# A nanobody against a Frankia DNA-binding protein

The surface covered by this nanobody is largely helical, with exposed hydrophobic side chains flanked by charged and polar ones. It belongs to a DNA-binding protein from Frankia and may represent just one domain.

Target sequence: MRGVDTSVLGSGRRRAQFLTDFGRGLAQSRGKDKQALAVLREAERLAPELVRTHPLVRETVAVMLQRARANVGGRDLRGLAYRMGIA

Starting nanobody: DVQLVESGGGLVQPGGSLRLSCAYSGSISDDDVIDWYRQAPGKERELVAGIARLPTTGADSTNYADSVKGRFTISRDSAKNTVYLQMNSLKPEDTAVYYCNALVYRRGGLYNYWGQGTQVTVSS

Predicted starting complex, target first:
């Protein structure tokens, strides 16, 4: 993809920061882990290094791993944890 | 289906104010993310402001592009299924088509939906 605009890239980082905060909030809510994972994956897509190295996001994902059942978000959650270096 | 309809655009002098509205369908919830983007002629679409409800507190979380902080305010009226963008101290560089976007969680995934846009022109 040639011609990536730095203003678009900057908007992506800002959206990723917002989505990480929102996704962490979802993960603190009962019954919202699937949505939280989807939001955190979208944030990772927009700004991979920002999300993967974020200490609070890593903590959130680690807690989600502890309560995840094998057949509910397991592969996607384990994939994110792997890319963050915590699984 | 999901629909977003923007309104409130128009012509305004520098220093003036406008309030944009984004009316959204009942398929969008407060837990979904609603953003305002804008696109000026010849430029890429850029994020202006966003809002989502924090489920743990029930309060809105908001964010703003640096270029609009202190001048623009995003807010929500959940009873009307509407998000507002209050734009104060408008400048010629705010001239753009403003788009409402929703990032909606459904069917196990996230989907972006866009409105058709509303024109804002700041000119003497």

The target's Phe18, Leu19 and Phe22 formed a greasy patch, with Arg15 to one side and Lys32, Gln35 and Ala38 farther along the chain. All structures and binding changes described here were computed, not measured. Each trial altered the parent, meaning the best design so far. Substitutions are always in the nanobody, which is numbered sequentially rather than by an antibody scheme.

## Trial 1: Asp31Leu

Predicted affinity fell with Asp31Leu in CDR1. Asp31 had formed a salt bridge with the target's Lys32 and a backbone hydrogen bond to its Gln35. The variant could not be placed reliably, but leucine plausibly suited these polar neighbours poorly.

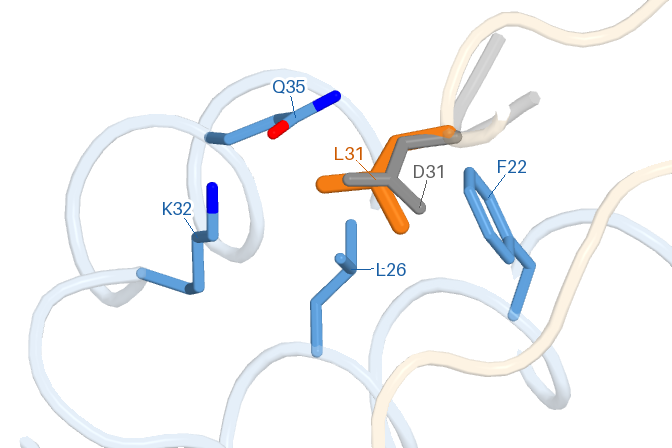
Asp31Leu is shown near target Phe22, Leu26, Lys32 and Gln35, with the old side chain gray, the new one orange and target residues blue. Dashes in these pictures mark polar contacts in a single prediction; the description keeps to bonds found in a majority of the models.

## Trial 2: Gly50Tyr

Gly50Tyr in CDR2 was predicted to be neutral. Glycine had only grazed the target's Phe18, whereas tyrosine packed against it, and binder Pro55 reached target Phe22. However, binder Ala52 lost Phe22 and Asn63 lost Phe18, so the gains and losses may have cancelled. The parent was kept.

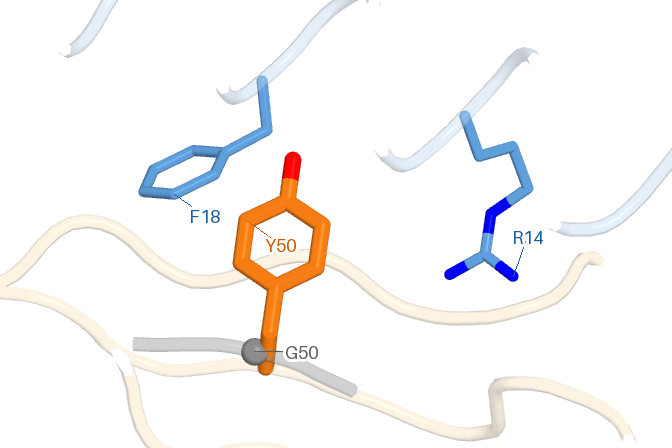
Gly50Tyr is shown with target Arg14 and Phe18.

## Trial 3: Leu103Phe

Leu103Phe in CDR3 was predicted to bind worse. Leucine had rested against the target's Leu19. No dependable structure emerged, though a rigid ring may have fitted that spot less well.

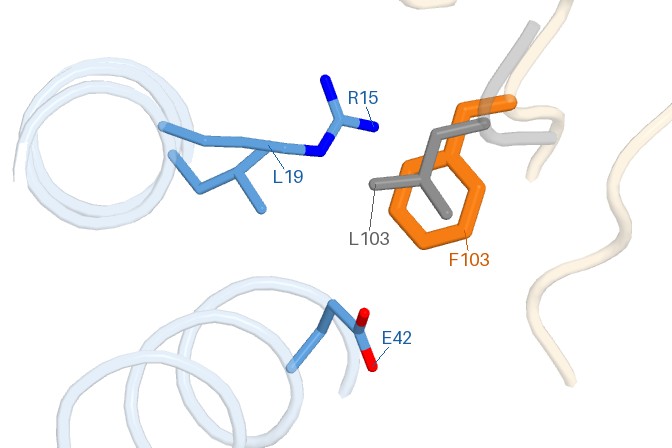
Leu103Phe is shown with target Arg15, Leu19 and Glu42.

## Trial 4: Asp31Tyr

Asp31Tyr was predicted to be strongly deleterious. It removed the charge that paired with target Lys32, and the binding geometry became uncertain. Like leucine, tyrosine may have been too bulky and hydrophobic here.

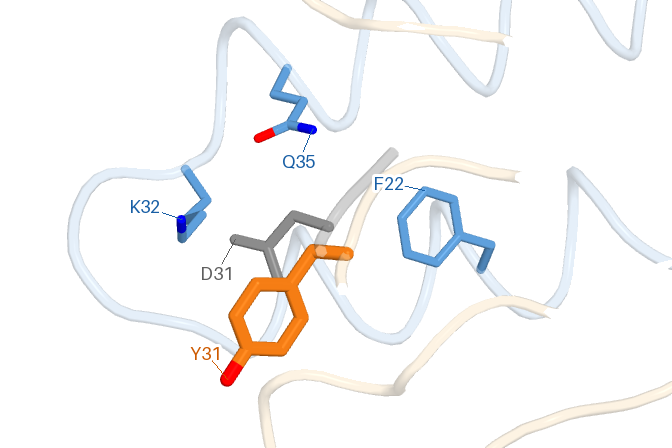
Asp31Tyr is shown with target Phe22, Lys32 and Gln35.

## Trial 5: Tyr105Asn

With Tyr105Asn in CDR3, predicted affinity fell sharply. The tyrosine had lain across the target's Lys34, Gln35 and Ala38. Asparagine probably could not cover that stretch of helix, although its own contacts were unresolved.

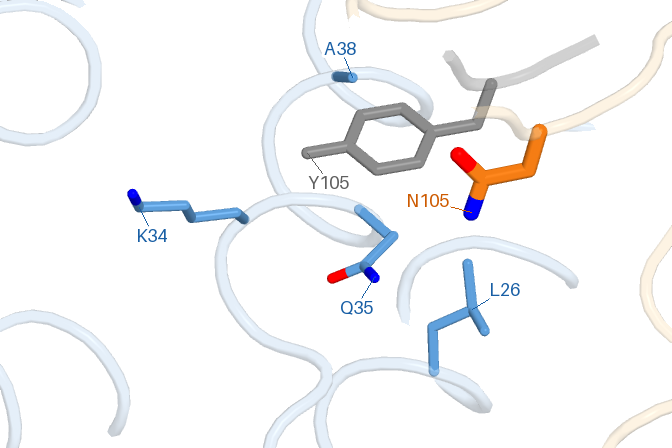
Tyr105Asn is shown with target Leu26, Lys34, Gln35 and Ala38.

## Trial 6: Ala52Val

Ala52Val in CDR2 was expected to give a much weaker binder. Alanine's methyl group had nestled against target Phe18 and Phe22. The variant had no trustworthy placement, perhaps because a branched side chain crowded the rings.

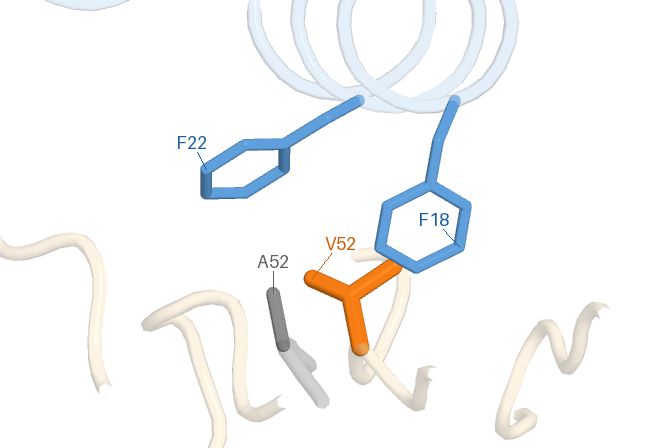
Ala52Val is shown with target Phe18 and Phe22.

## Trial 7: Tyr105Ser

Tyr105Ser was predicted to be very harmful, and it too left the complex poorly defined. Serine retains a hydroxyl but lacks the ring, suggesting that tyrosine's broad surface against target Lys34, Gln35 and Ala38 was what mattered.

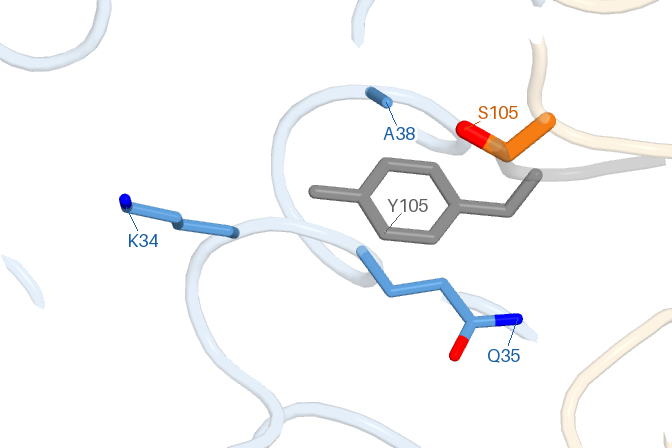
Tyr105Ser is shown with target Lys34, Gln35 and Ala38.

## Trial 8: Asp31Gln

Predicted affinity rose with Asp31Gln, which became the parent. The salt bridge to target Lys32 disappeared, but the backbone hydrogen bond to Gln35 survived, and binder Leu54 gained packing against target Phe22 and Gly25. Charge was therefore dispensable. Read alongside leucine and tyrosine, this suggests that the position preferred a polar, non-aromatic side chain.

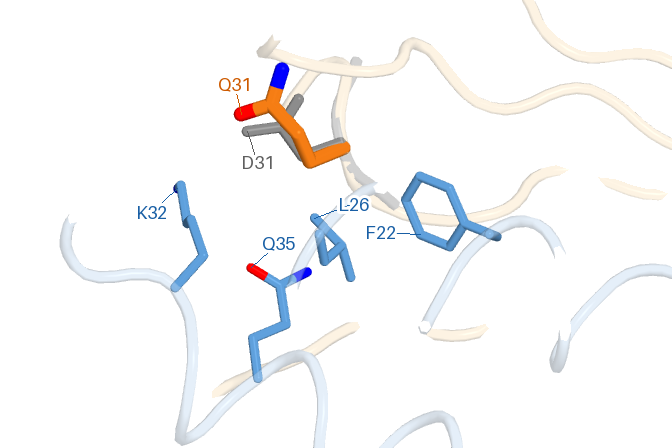
Asp31Gln is shown with target Phe22, Leu26, Lys32 and Gln35.

## Trial 9: Gly50Ala and Thr56Asn

Together, Gly50Ala and Thr56Asn in CDR2 were predicted to be beneficial, and both were carried forward. Alanine packed against target Phe18, which glycine had scarcely reached. Asparagine kept threonine's contact with target Ser29 and added a backbone hydrogen bond to it, while binder Leu47 lost one to target Arg14. Either substitution, or both, could have been responsible.

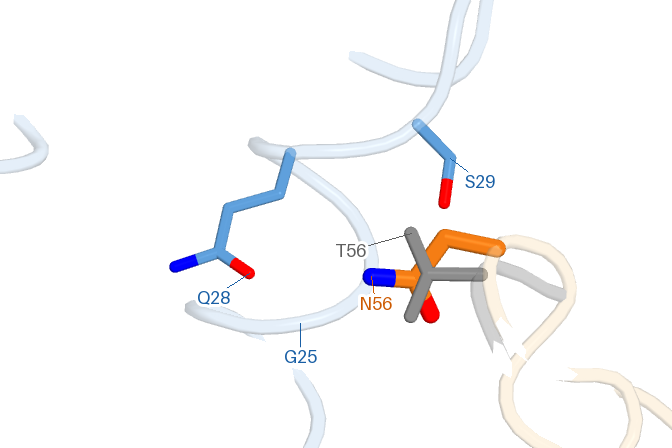
Thr56Asn is shown with target Gly25, Gln28 and Ser29.

## Trial 10: Ala52Gly

Ala52Gly was predicted to be harmless but no improvement, so alanine stayed. Packing against target Phe18 and Phe22 dwindled, while a new salt bridge between binder Asp66 and target Arg14 may have compensated. This position apparently tolerated shrinking better than growing.

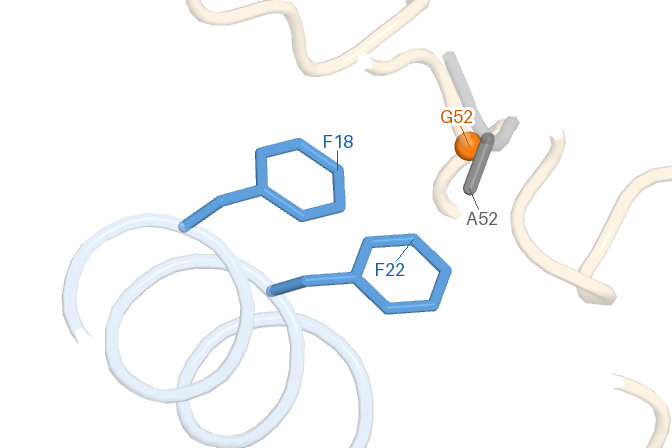
Ala52Gly is shown with target Phe18 and Phe22.

## Trial 11: Leu103Ile

The Leu103Ile variant was predicted to bind far worse. Leucine had touched both Arg15 and Leu19 of the target; isoleucine kept only Arg15, against which binder Tyr37 now also packed. These isomers branch at different points, so shape seemed to matter beyond hydrophobicity.

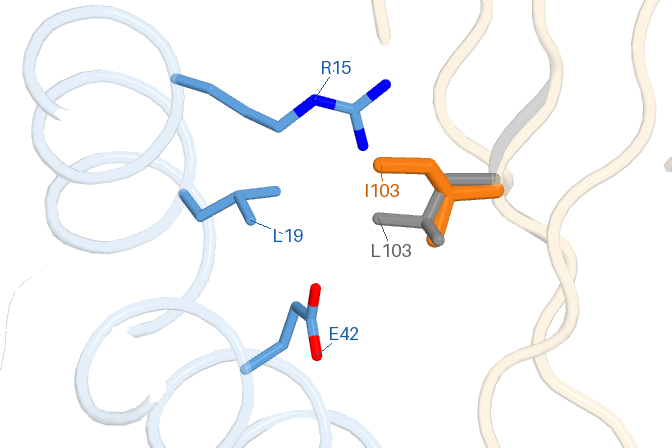
Leu103Ile is shown with target Arg15, Leu19 and Glu42.

## Trial 12: Asp35Gln and Leu54Glu

Combining Asp35Gln in CDR1 with Leu54Glu in CDR2 lowered predicted affinity steeply. The first removed the charge pairing with target Arg15, and the second put a charge where leucine had met target Phe22 and Gly25. Burying a carboxylate is generally costly, but the two effects could not be separated, and no reliable arrangement was found.

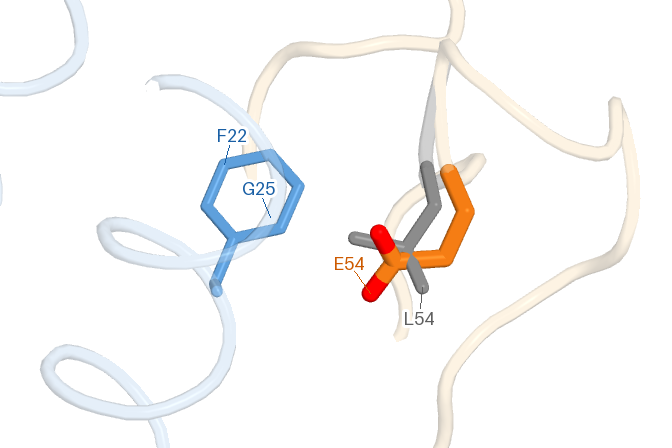
Leu54Glu is shown with target Phe22 and Gly25.

## Trial 13: Val33Pro and Leu103Asn

Val33Pro in CDR1, paired with Leu103Asn, was expected to make a far weaker binder. Proline retained valine's contacts with target Phe18 and Phe22. Asparagine traded packing against target Arg15 and Leu19 for a hydrogen bond to Arg15. Polar links to target Lys32 and Arg14 appeared elsewhere, but binder Ala52 and Ser61 lost Phe18. Lost packing may have outweighed those links, though neither substitution was tested alone.

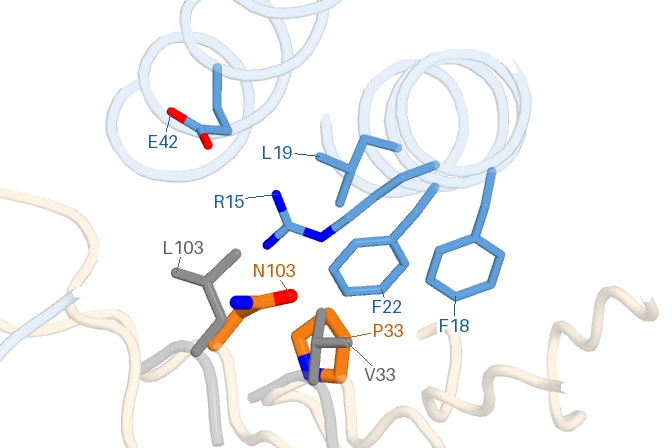
Val33Pro and Leu103Asn are shown with target Arg15, Phe18, Leu19, Phe22 and Glu42.

## Trial 14: Asp35Tyr

Asp35Tyr was predicted to be helpful and joined the parent. The salt bridge to target Arg15 gave way to packing, plausibly because aromatic rings sit well against arginine's flat, charged end. Binder Leu47 regained its backbone hydrogen bond to target Arg14, and Asn56 switched its hydrogen bond from target Ser29 to the backbone of Gln28.

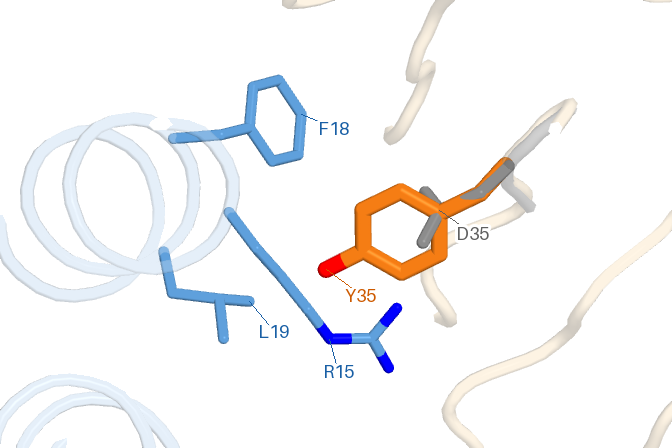
Asp35Tyr is shown with target Arg15, Phe18 and Leu19.

## Trial 15: Ala50Gly and Asn56Thr

Predicted affinity fell when Ala50Gly and Asn56Thr restored the original residues. Glycine hardly met target Phe18, and threonine touched target Gln28 and Ser29 without asparagine's hydrogen bond. Binder Tyr35 reached Phe18, but Leu47 lost its bond to target Arg14. This supported keeping the pair without showing which member mattered more.

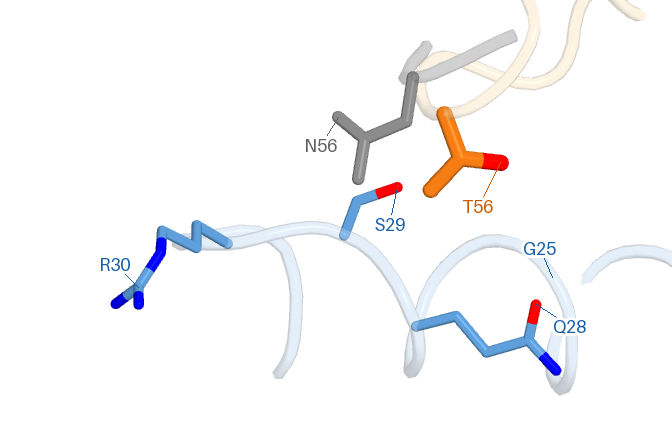
Asn56Thr is shown with target Gly25, Gln28, Ser29 and Arg30.

## Trial 16: Ala50Phe and Asn101Ser

Ala50Phe with Asn101Ser in CDR3 was predicted to be highly deleterious. Phenylalanine still contacted target Phe18, but serine lost asparagine's hydrogen bond to target Arg15. The nanobody shifted, gaining contacts with target Phe22 and Arg14 while losing hydrogen bonds to Gln35, Arg15 and Ser11. Since tyrosine had been tolerated at position 50 in an earlier parent, bulk alone was not a clear explanation.

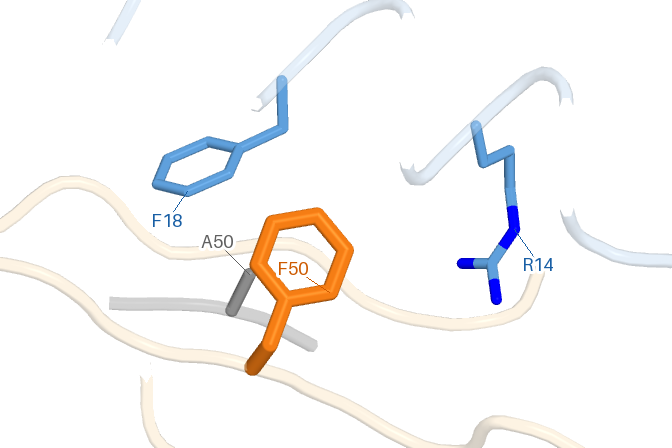
Ala50Phe is shown with target Arg14 and Phe18.

## What this target wants

The best design came from trial 14 and carried Asp31Gln, Asp35Tyr, Gly50Ala and Thr56Asn. It was predicted to bind far better than the starting nanobody, with a confidently modelled interface.

Final nanobody: DVQLVESGGGLVQPGGSLRLSCAYSGSISDQDVIYWYRQAPGKERELVAAIARLPNTGADSTNYADSVKGRFTISRDSAKNTVYLQMNSLKPEDTAVYYCNALVYRRGGLYNYWGQGTQVTVSS

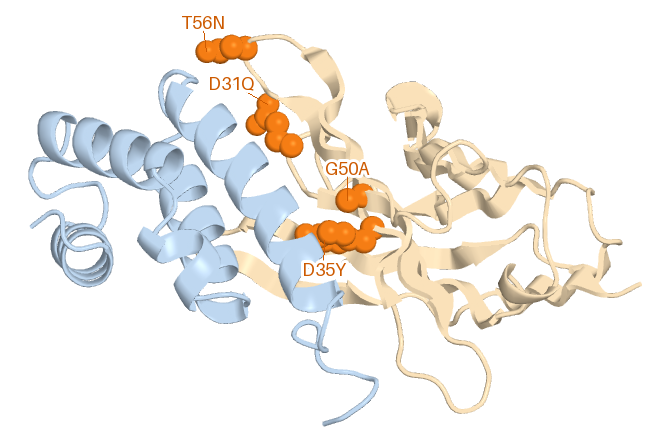
The final complex is shown with the target pale blue, the binder pale orange and the side chains that differ from the start as orange spheres.

The predictions favor close-fitting hydrophobic cover for the target's Phe18 and Phe22, supplied by binder Val33, Ala50, Ala52 and Leu54, with position 52 kept small. Against target Leu19 they favor leucine at 103, and along the neighbouring helix a broad tyrosine at 105, joined by Leu110.

Around target Arg15, they favor tyrosine over aspartate at binder position 35, with hydrogen bonds from Tyr37, Asn101 and Asn112. At the polar edge, they favor Gln31, which in the final model bonded to target Lys32 and Gln35, and Asn56 in combination with Ala50.

They argue against leucine or tyrosine at 31, valine at 52, isoleucine or phenylalanine at 103, and small polar residues at 105. Overall, they favor matching shape and neutral hydrogen bonding over retaining the original salt bridges.